# Mutating a minibinder against a Streptomyces DUF952 domain-containing protein

Target, the DUF952 domain-containing protein from Streptomyces: MIFHVVPLDDWLLAPDRPYSPRVLAEGGFIPCTAYESQALAIADTRFREAVGPVMTLMIDEHRLDARLRWEPSPQIYGRINRSAVAGMLEVERDHEGRALALAVWS

Starting binder: DREAARRLARIIEDIREYLERMDREGPGGDEDDNPFTADSPDFRPLMEKALRRFEEFYERAVRRARRAARAQ

A model of the two together, with the target as the first chain:
Amino acid sequence: MIFHVVPLDDWLLAPDRPYSPRVLAEGGFIPCTAYESQALAIADTRFREAVGPVMTLMIDEHRLDARLRWEPSPQIYGRINRSAVAGMLEVERDHEGRALALAVWS
Amino acid sequence: DREAARRLARIIEDIREYLERMDREGPGGDEDDNPFTADSPDFRPLMEKALRRFEEFYERAVRRARRAARAQ
């Protein structure tokens, strides 16, 4: 299981197609984390000003169509097929946008 | 703040338009990568849950904007 932090509105953009974020187009890969604590830290440092929910995608690496490499963190070299997402965690944030915890999105 | 509320209102409208299109035309896009094909669960419950969550964020943004206006 690997993790990717994304604003919910970005994840839902063109939901009928594989997920293709700007970072993939600009850098050639989608950076992920191996641990929830690292995902929470990314949410706290990079997504404080998000206006809507910030999500952590739970990605099953065995369901990924794209190539995965560990350098040393997991990096996805392509779009993320929607069927690779096993679950979603919402980043609980305070009024200043600080990331406090990950909560199961049921 | 007022800008956050405007952005959230646009996102909410876009989701509602997507759901209306889905009701009229059904799921679209690349079926090989779409988890909501004939062999997958319906994406609609996810979109409806997302809509409710964005509406909650919108209401909070409006309340914050009103508090900021009263403090001036």

Every structure and effect reported here came from computer modelling of the interface, not from measurement.

## 1. p.Gly29Tyr

The starting binder served as the first template, meaning the best design so far. Its Gly29 sat in the loop between the two helices and only grazed target Asp16. The predicted outcome of p.Gly29Tyr was a complex of about unchanged stability.

The tyrosine found no lasting partner, although binder Lys49 picked up a hydrogen bond to the backbone of target Trp105. A large ring probably offers little without a surface to rest on. The template stayed.

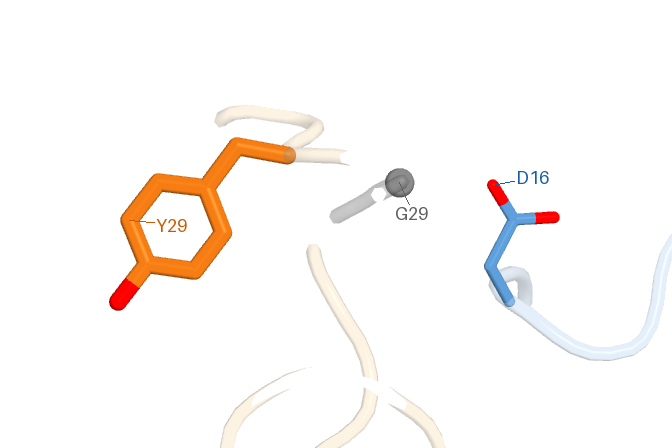
Binder p.Gly29Tyr near target Asp16, with the old side chain in gray, the new one in orange and target residues in blue. In every panel, a dashed line is a polar contact in that particular model; the text follows the consensus of the predictions, so the two can differ.

## 2. p.Arg21Val, p.Pro35Lys, p.Arg53Glu and p.Phe54Leu

Binder Arg21 in helix 1 brushed target Asp16, while loop residue Pro35 had no steady contact. In helix 2, Arg53 lay against target Pro53 and formed a salt bridge with Glu90, and Phe54 packed on target Leu8, Asp9 and Pro53. For predicted binding, these four mutations were very harmful.

The binder could no longer be placed reliably, so there were no new contacts to read. A glutamate facing target Glu90 would turn attraction into repulsion, and leucine would cover less surface than Phe54. Both are plausible causes, but neither was isolated. The set was dropped.

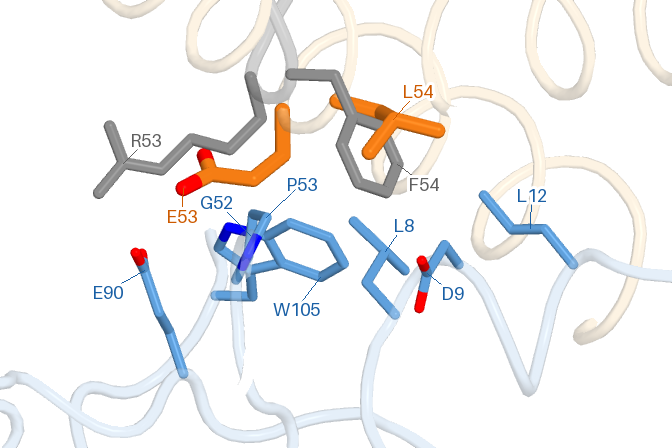
Binder p.Arg53Glu and p.Phe54Leu with target Leu8, Asp9, Leu12, Pro53, Glu90 and Trp105.

## 3. p.Leu46Val

Leu46, in binder helix 2, rested on target Trp105. For the p.Leu46Val variant, expected binding was on par with the template's.

Valine still reached Trp105. The shorter hydrophobic side chain apparently did the same modest job, and the template kept its leucine.

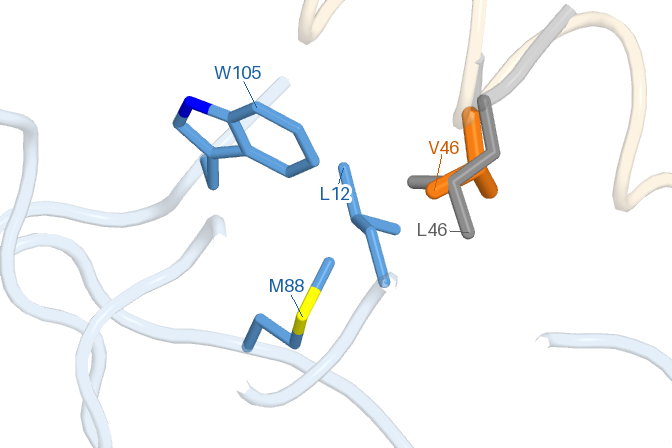
Binder p.Leu46Val beside target Leu12, Met88 and Trp105.

## 4. p.Asn34Tyr

Asn34, in the binder's loop, had no consistent contact with the target in this template. In the p.Asn34Tyr mutant, predicted binding was preserved at about the same level.

Tyr34 packed on target Ser83 and made a backbone-to-backbone hydrogen bond with it, and binder Phe36 gained contact with target Arg82. A backbone bond does not require a tyrosine, and the added contacts brought no clear benefit. The mutation was not kept.

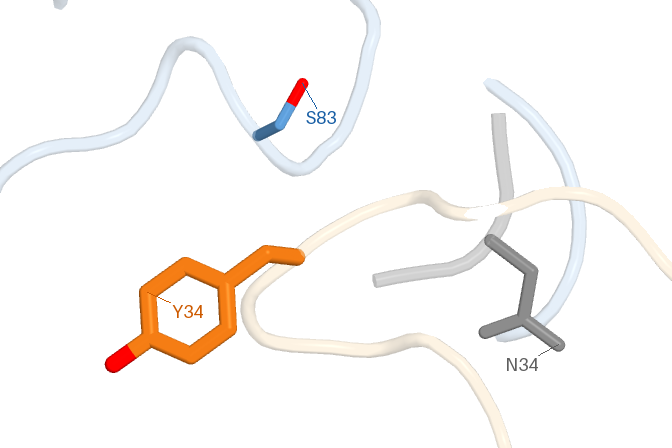
Binder p.Asn34Tyr at target Ser83, with the old binder laid onto the new pose.

## 5. p.Ala4Ser, p.Leu8Met, p.Leu46Trp and p.Phe54Ile

Ala4 and Leu8 of binder helix 1 both leaned on target Val51. In helix 2, Leu46 touched target Trp105, and Phe54 covered target Leu8, Asp9 and Pro53. Adding these four mutations was predicted to make binding much weaker.

The binder shifted on the target. Ser4 and Met8 still met Val51, and Ile54 kept the old partners while adding target Leu12, but Trp46 hardly reached Trp105. Binder Arg7 traded Val51 for salt bridges with target Asp9 and Asp10, and Ile15 met Leu12. Binder Phe43 lost target Pro15, and Lys49 no longer packed on Ser106.

An oversized tryptophan or a branched isoleucine may have unseated helix 2, though the four effects could not be separated. The new salt bridges did not rescue the design, and it was discarded.

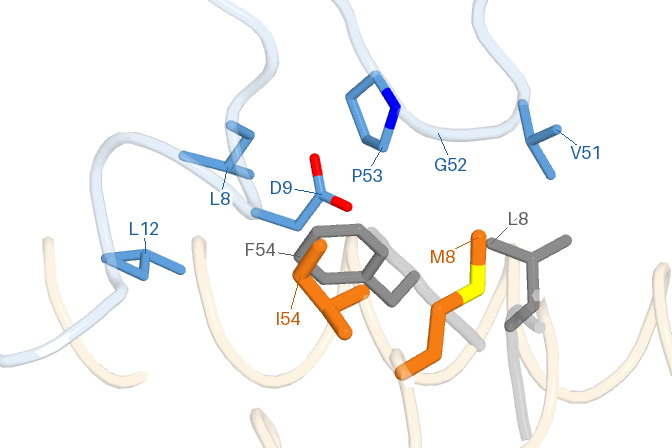
Binder p.Phe54Ile and p.Leu8Met with target Leu8, Asp9, Leu12, Val51, Gly52 and Pro53.

## 6. p.Arg7Leu, p.Arg53Lys, p.Phe54Leu and p.Phe57Tyr

Arg7 in binder helix 1 packed on target Val51. Along helix 2, Arg53 met target Pro53 and Glu90, Phe54 met Leu8, Asp9 and Pro53, and Phe57 lay over Gly52 and Pro53. With these mutations on board, the binder's modelled engagement with the target was severely impaired.

Many contacts looked reasonable. Leu7 held Val51, Lys53 kept the salt bridge and added target Leu8 and Trp105, and Tyr57 added a hydrogen bond to Glu90. Binder Ile15 and Ala50 also gained packing. However, Leu54 lost target Asp9, and binder Lys49 lost its hydrogen bond to the Ser106 backbone.

The contacts alone did not explain so large a drop. Losing the Phe54 ring, as in designs 2 and 5, was a suspect but remained unproven. The template stayed.

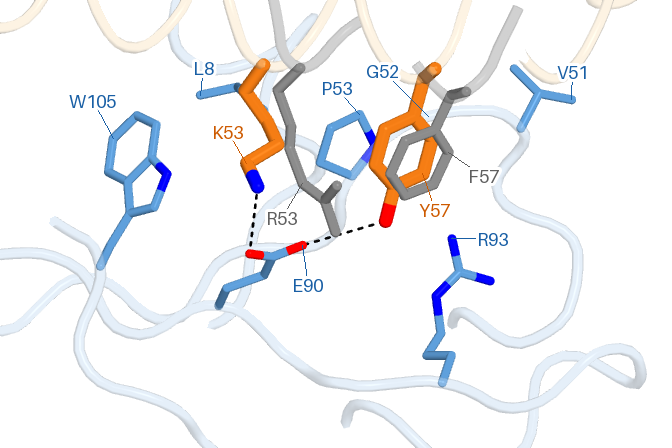
Binder p.Arg53Lys and p.Phe57Tyr with target Leu8, Gly52, Pro53, Glu90, Arg93 and Trp105.

## 7. p.Pro35Gln

Pro35, in the binder's loop, made no persistent contact with the target. The computed outcome of p.Pro35Gln was a complex about as stable as before.

Glutamine found no partner either, which suggested that the proline's rigidity was not essential here. The mutation was not carried forward.

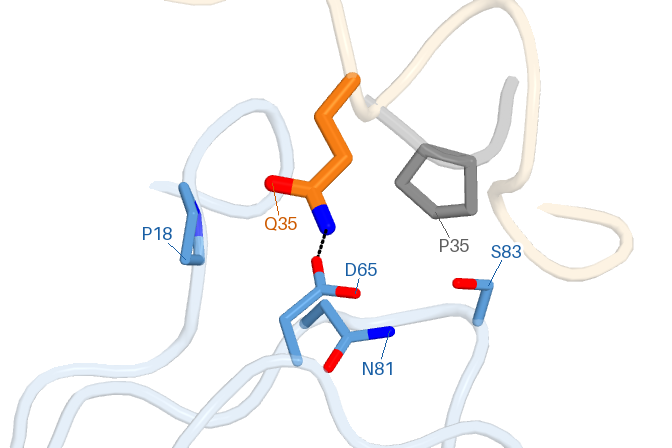
Binder p.Pro35Gln near target Pro18, Asp65, Asn81 and Ser83, with the old binder laid onto the new pose.

## 8. p.Leu46Phe

Leu46 in binder helix 2 had target Trp105 as its only packing partner. For predicted binding, p.Leu46Phe was beneficial.

Phe46 kept Trp105 and also reached target Leu12 and Met88, while binder Arg53 gained contact with Trp105. The flat ring probably spanned a hydrophobic patch that leucine and valine only touched at one edge. Size alone seemed insufficient, since tryptophan had made little contact in design 5, albeit alongside other mutations. This design became the template.

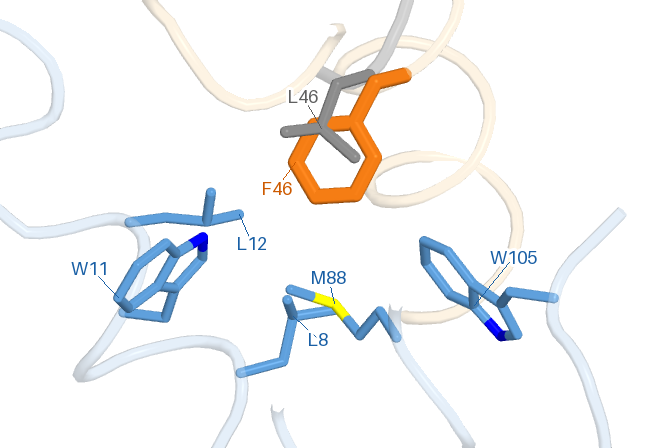
Binder p.Leu46Phe with target Leu8, Trp11, Leu12, Met88 and Trp105.

## 9. p.Phe36Tyr

In the new template, binder loop residue Phe36 packed on target Val85, Gly87 and Met88. We'd have expected the p.Phe36Tyr variant to bind about as well as the template, going by the model.

Tyrosine kept the same partners. The ring likely did the work, with the hydroxyl tolerated but adding nothing evident. Phe36 stayed.

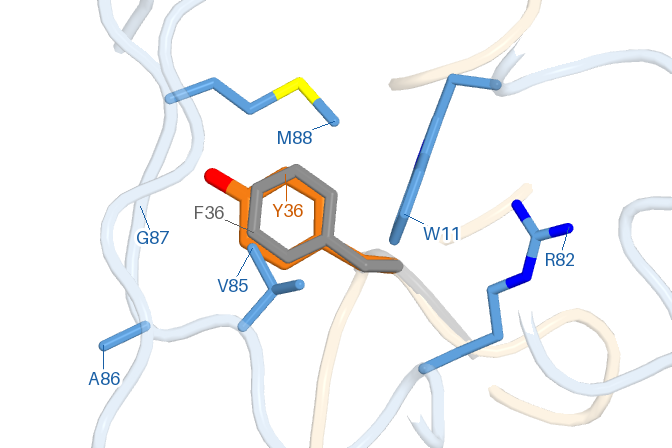
Binder p.Phe36Tyr with target Trp11, Arg82, Val85, Ala86, Gly87 and Met88.

## 10. p.Arg7Phe

Arg7, near the start of binder helix 1, lay against target Val51. The p.Arg7Phe mutant had its predicted binding preserved.

Phe7 packed on both Val51 and target Asp9. A ring could apparently replace the arginine's hydrocarbon stem, and the positive charge seemed dispensable. With no clear gain, the template was unchanged.

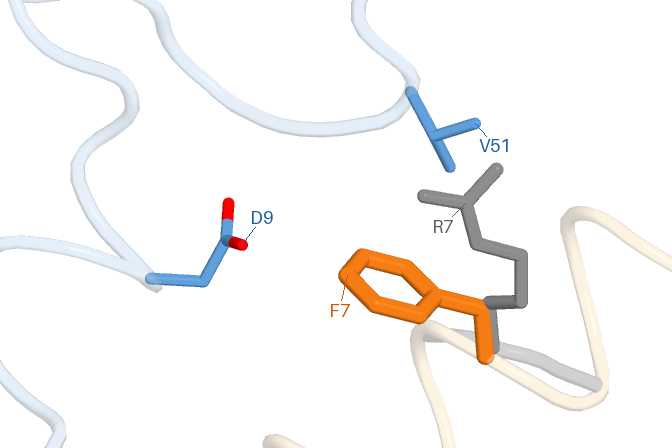
Binder p.Arg7Phe beside target Asp9 and Val51.

## 11. p.Ala38Gly

Ala38, in the binder's loop, packed against target Asp16. Adding p.Ala38Gly was predicted to make binding weaker.

Gly38 lost Asp16 and only skimmed target Arg63. Binder Asn34 lost a hydrogen bond it had in this template, to the backbone of target Ser83, and Phe36 exchanged target Gly87 for Trp11. Glycine removes a methyl group and frees the backbone, so it may have loosened this whole stretch of loop. It was not kept.

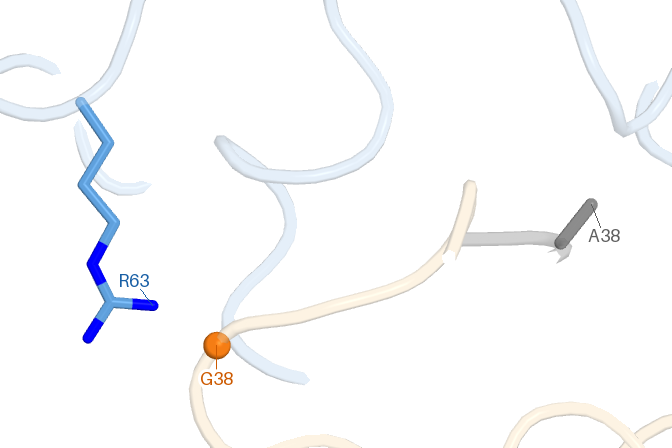
Binder p.Ala38Gly near target Arg63, with the old binder laid onto the new pose.

## 12. p.Ala38Thr

The same binder alanine, resting on target Asp16, was next replaced by threonine. When the binder took on p.Ala38Thr, its modelled engagement was essentially preserved.

Thr38 packed on target Pro15 as well as Asp16, but binder Tyr18 lost its packing and hydrogen bond with Asp16. The gain and loss may have cancelled. Taken with the glycine result, this suggested that a small side chain served better here than none. The template stayed.

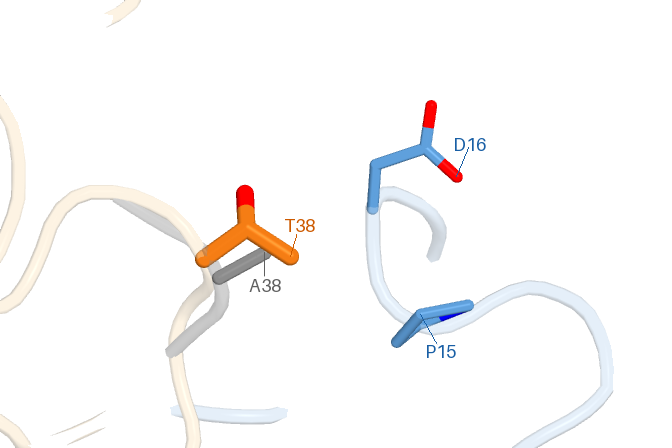
Binder p.Ala38Thr against target Pro15 and Asp16.

## 13. p.Arg7Phe, p.Ala38Thr, p.Asp42Phe and p.Lys49His

Binder Arg7 touched target Val51, and Ala38 touched Asp16. In helix 2, Asp42 had no regular partner, while Lys49 packed on target Trp105 and Ser106. The predicted outcome of the four mutations was a more stable complex.

Phe7 again met Asp9 and Val51, and Thr38 met Pro15 and Asp16. Phe42 made no steady contact, and His49 packed only on Trp105. Binder Tyr18 let go of Asp16, and binder Arg53 lost target Pro53.

These contacts did not readily explain the gain. Since p.Arg7Phe and p.Ala38Thr had each been neutral alone, it may have come from the other two mutations or from the combination. Histidine could suit the Trp105 ring, and removing Asp42 could ease repulsion from an acidic target, but neither was tested separately. All four entered the template.

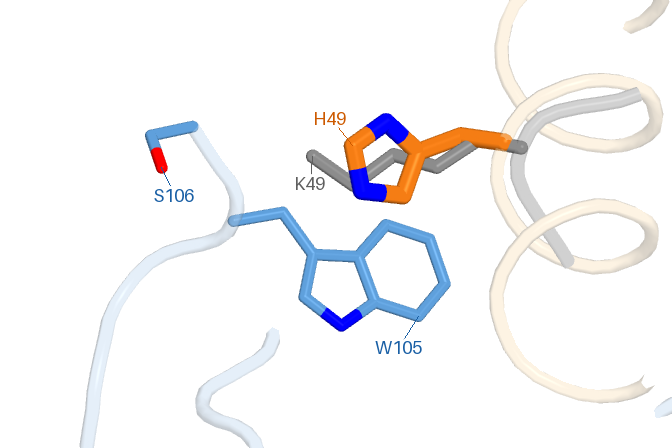
Binder p.Lys49His beside target Trp105 and Ser106.

## 14. p.Phe57His

Phe57, in binder helix 2, lay across target Gly52 and Pro53. For predicted binding, p.Phe57His was inconsequential.

Histidine kept both contacts, and binder Arg53 gained packing on target Glu90. A smaller, more polar ring seemed able to cover this glycine-proline surface equally well. The template kept Phe57.

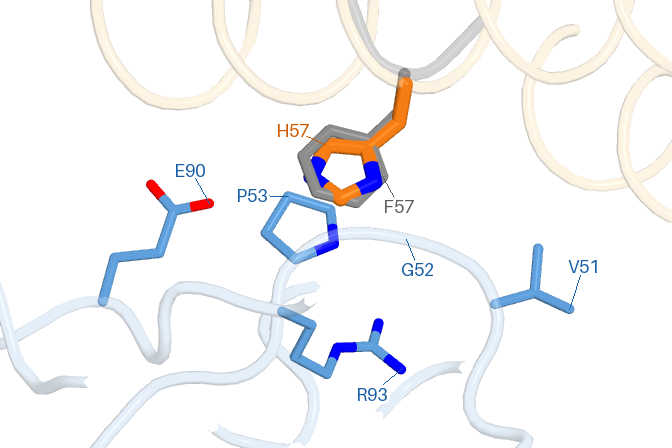
Binder p.Phe57His with target Val51, Gly52, Pro53, Glu90 and Arg93.

## 15. p.Arg70Ala

Arg70, near the end of binder helix 2, had no stable contact with the target. For the p.Arg70Ala variant, expected binding matched the template's fairly closely.

Alanine made no contact either. A helix-friendly replacement away from the interface presumably had little to disturb, and it was not adopted.

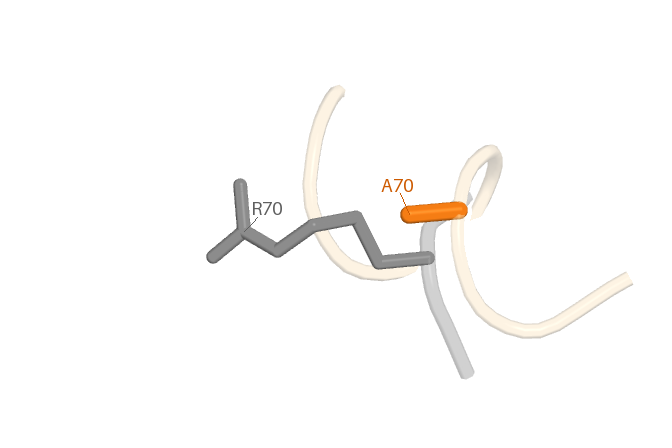
Binder p.Arg70Ala, with no target residue close enough to be drawn.

## 16. p.Tyr18Asn, p.Phe43Tyr, p.Arg53Tyr and p.Phe54Trp

Binder Tyr18 in helix 1 and Phe43 in helix 2 both packed on target Pro15. Arg53 paired with target Glu90 and touched Trp105, while Phe54 covered Leu8, Asp9 and Pro53. In the quadruple mutant, predicted binding was greatly diminished.

No dependable binding arrangement emerged. The set removed a ring beside target Pro15, took away the charge facing Glu90 and enlarged binder residue 54. Any of these could have contributed, and the design was dropped.

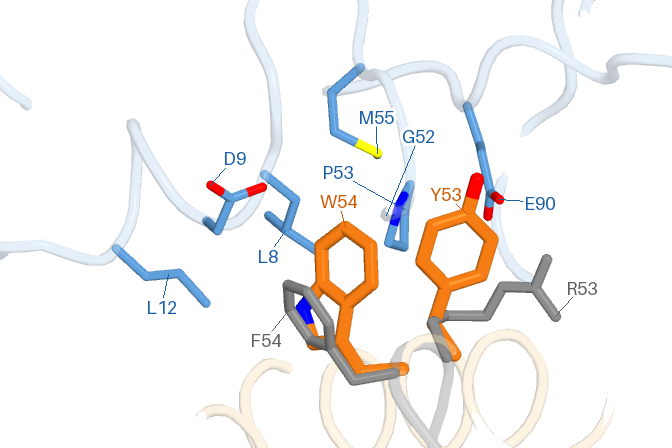
Binder p.Phe54Trp and p.Arg53Tyr, laid onto the earlier design's pose, with target Leu8, Asp9, Leu12, Gly52, Pro53, Met55 and Glu90.

## The best design and what the target wants

Design 13 was best overall, carrying p.Arg7Phe, p.Ala38Thr, p.Asp42Phe, p.Leu46Phe and p.Lys49His. Its interface was modelled with confidence, and its predicted binding was far better than the starting binder's.

Final binder: DREAARFLARIIEDIREYLERMDREGPGGDEDDNPFTTDSPFFRPFMEHALRRFEEFYERAVRRARRAARAQ

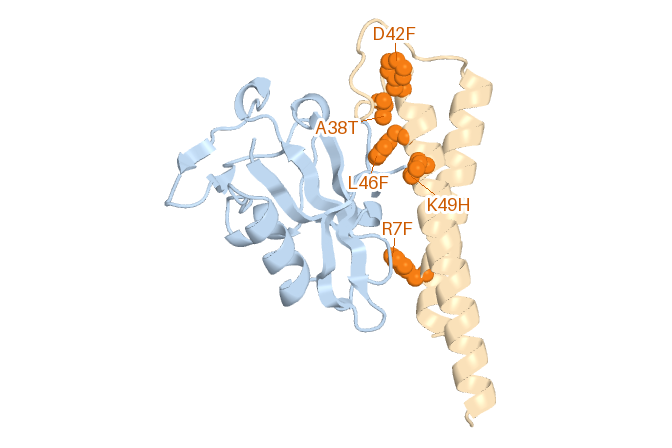
The final complex, with the target in pale blue, the binder in pale orange and side chains that differ from the start as orange spheres.

The predictions favored aromatic packing along binder helix 2. The clearest case was Phe46 across target Leu12, Met88 and Trp105, the only gain traced to one mutation. Beside it, Met47 covered target Leu12 and His49 met Trp105. Phe54 sat on target Leu8, Asp9 and Pro53, Arg53 supplied a positive charge to Glu90, and either phenylalanine or histidine at 57 covered Gly52 and Pro53.

Around that core, binder Ala4, Phe7 and Leu8 packed on target Val51, Phe7 and Ile11 on Asp9, and Tyr18 and Phe43 on Pro15. In the loop, the predictions accepted phenylalanine or tyrosine at 36, against target Val85, Gly87 and Met88, and alanine or threonine at 38. Binder Asn34 and Thr37 held the stretch around target Ser83.

The predictions argued against glycine at binder position 38 and for leaving Phe54 and Arg53 alone. Every severe drop involved replacing Phe54, and both designs without a reliable pose had also lost the positive charge at 53, though always alongside other mutations. Single mutations at binder positions 29, 34, 35 and 70 offered no clear predicted gain.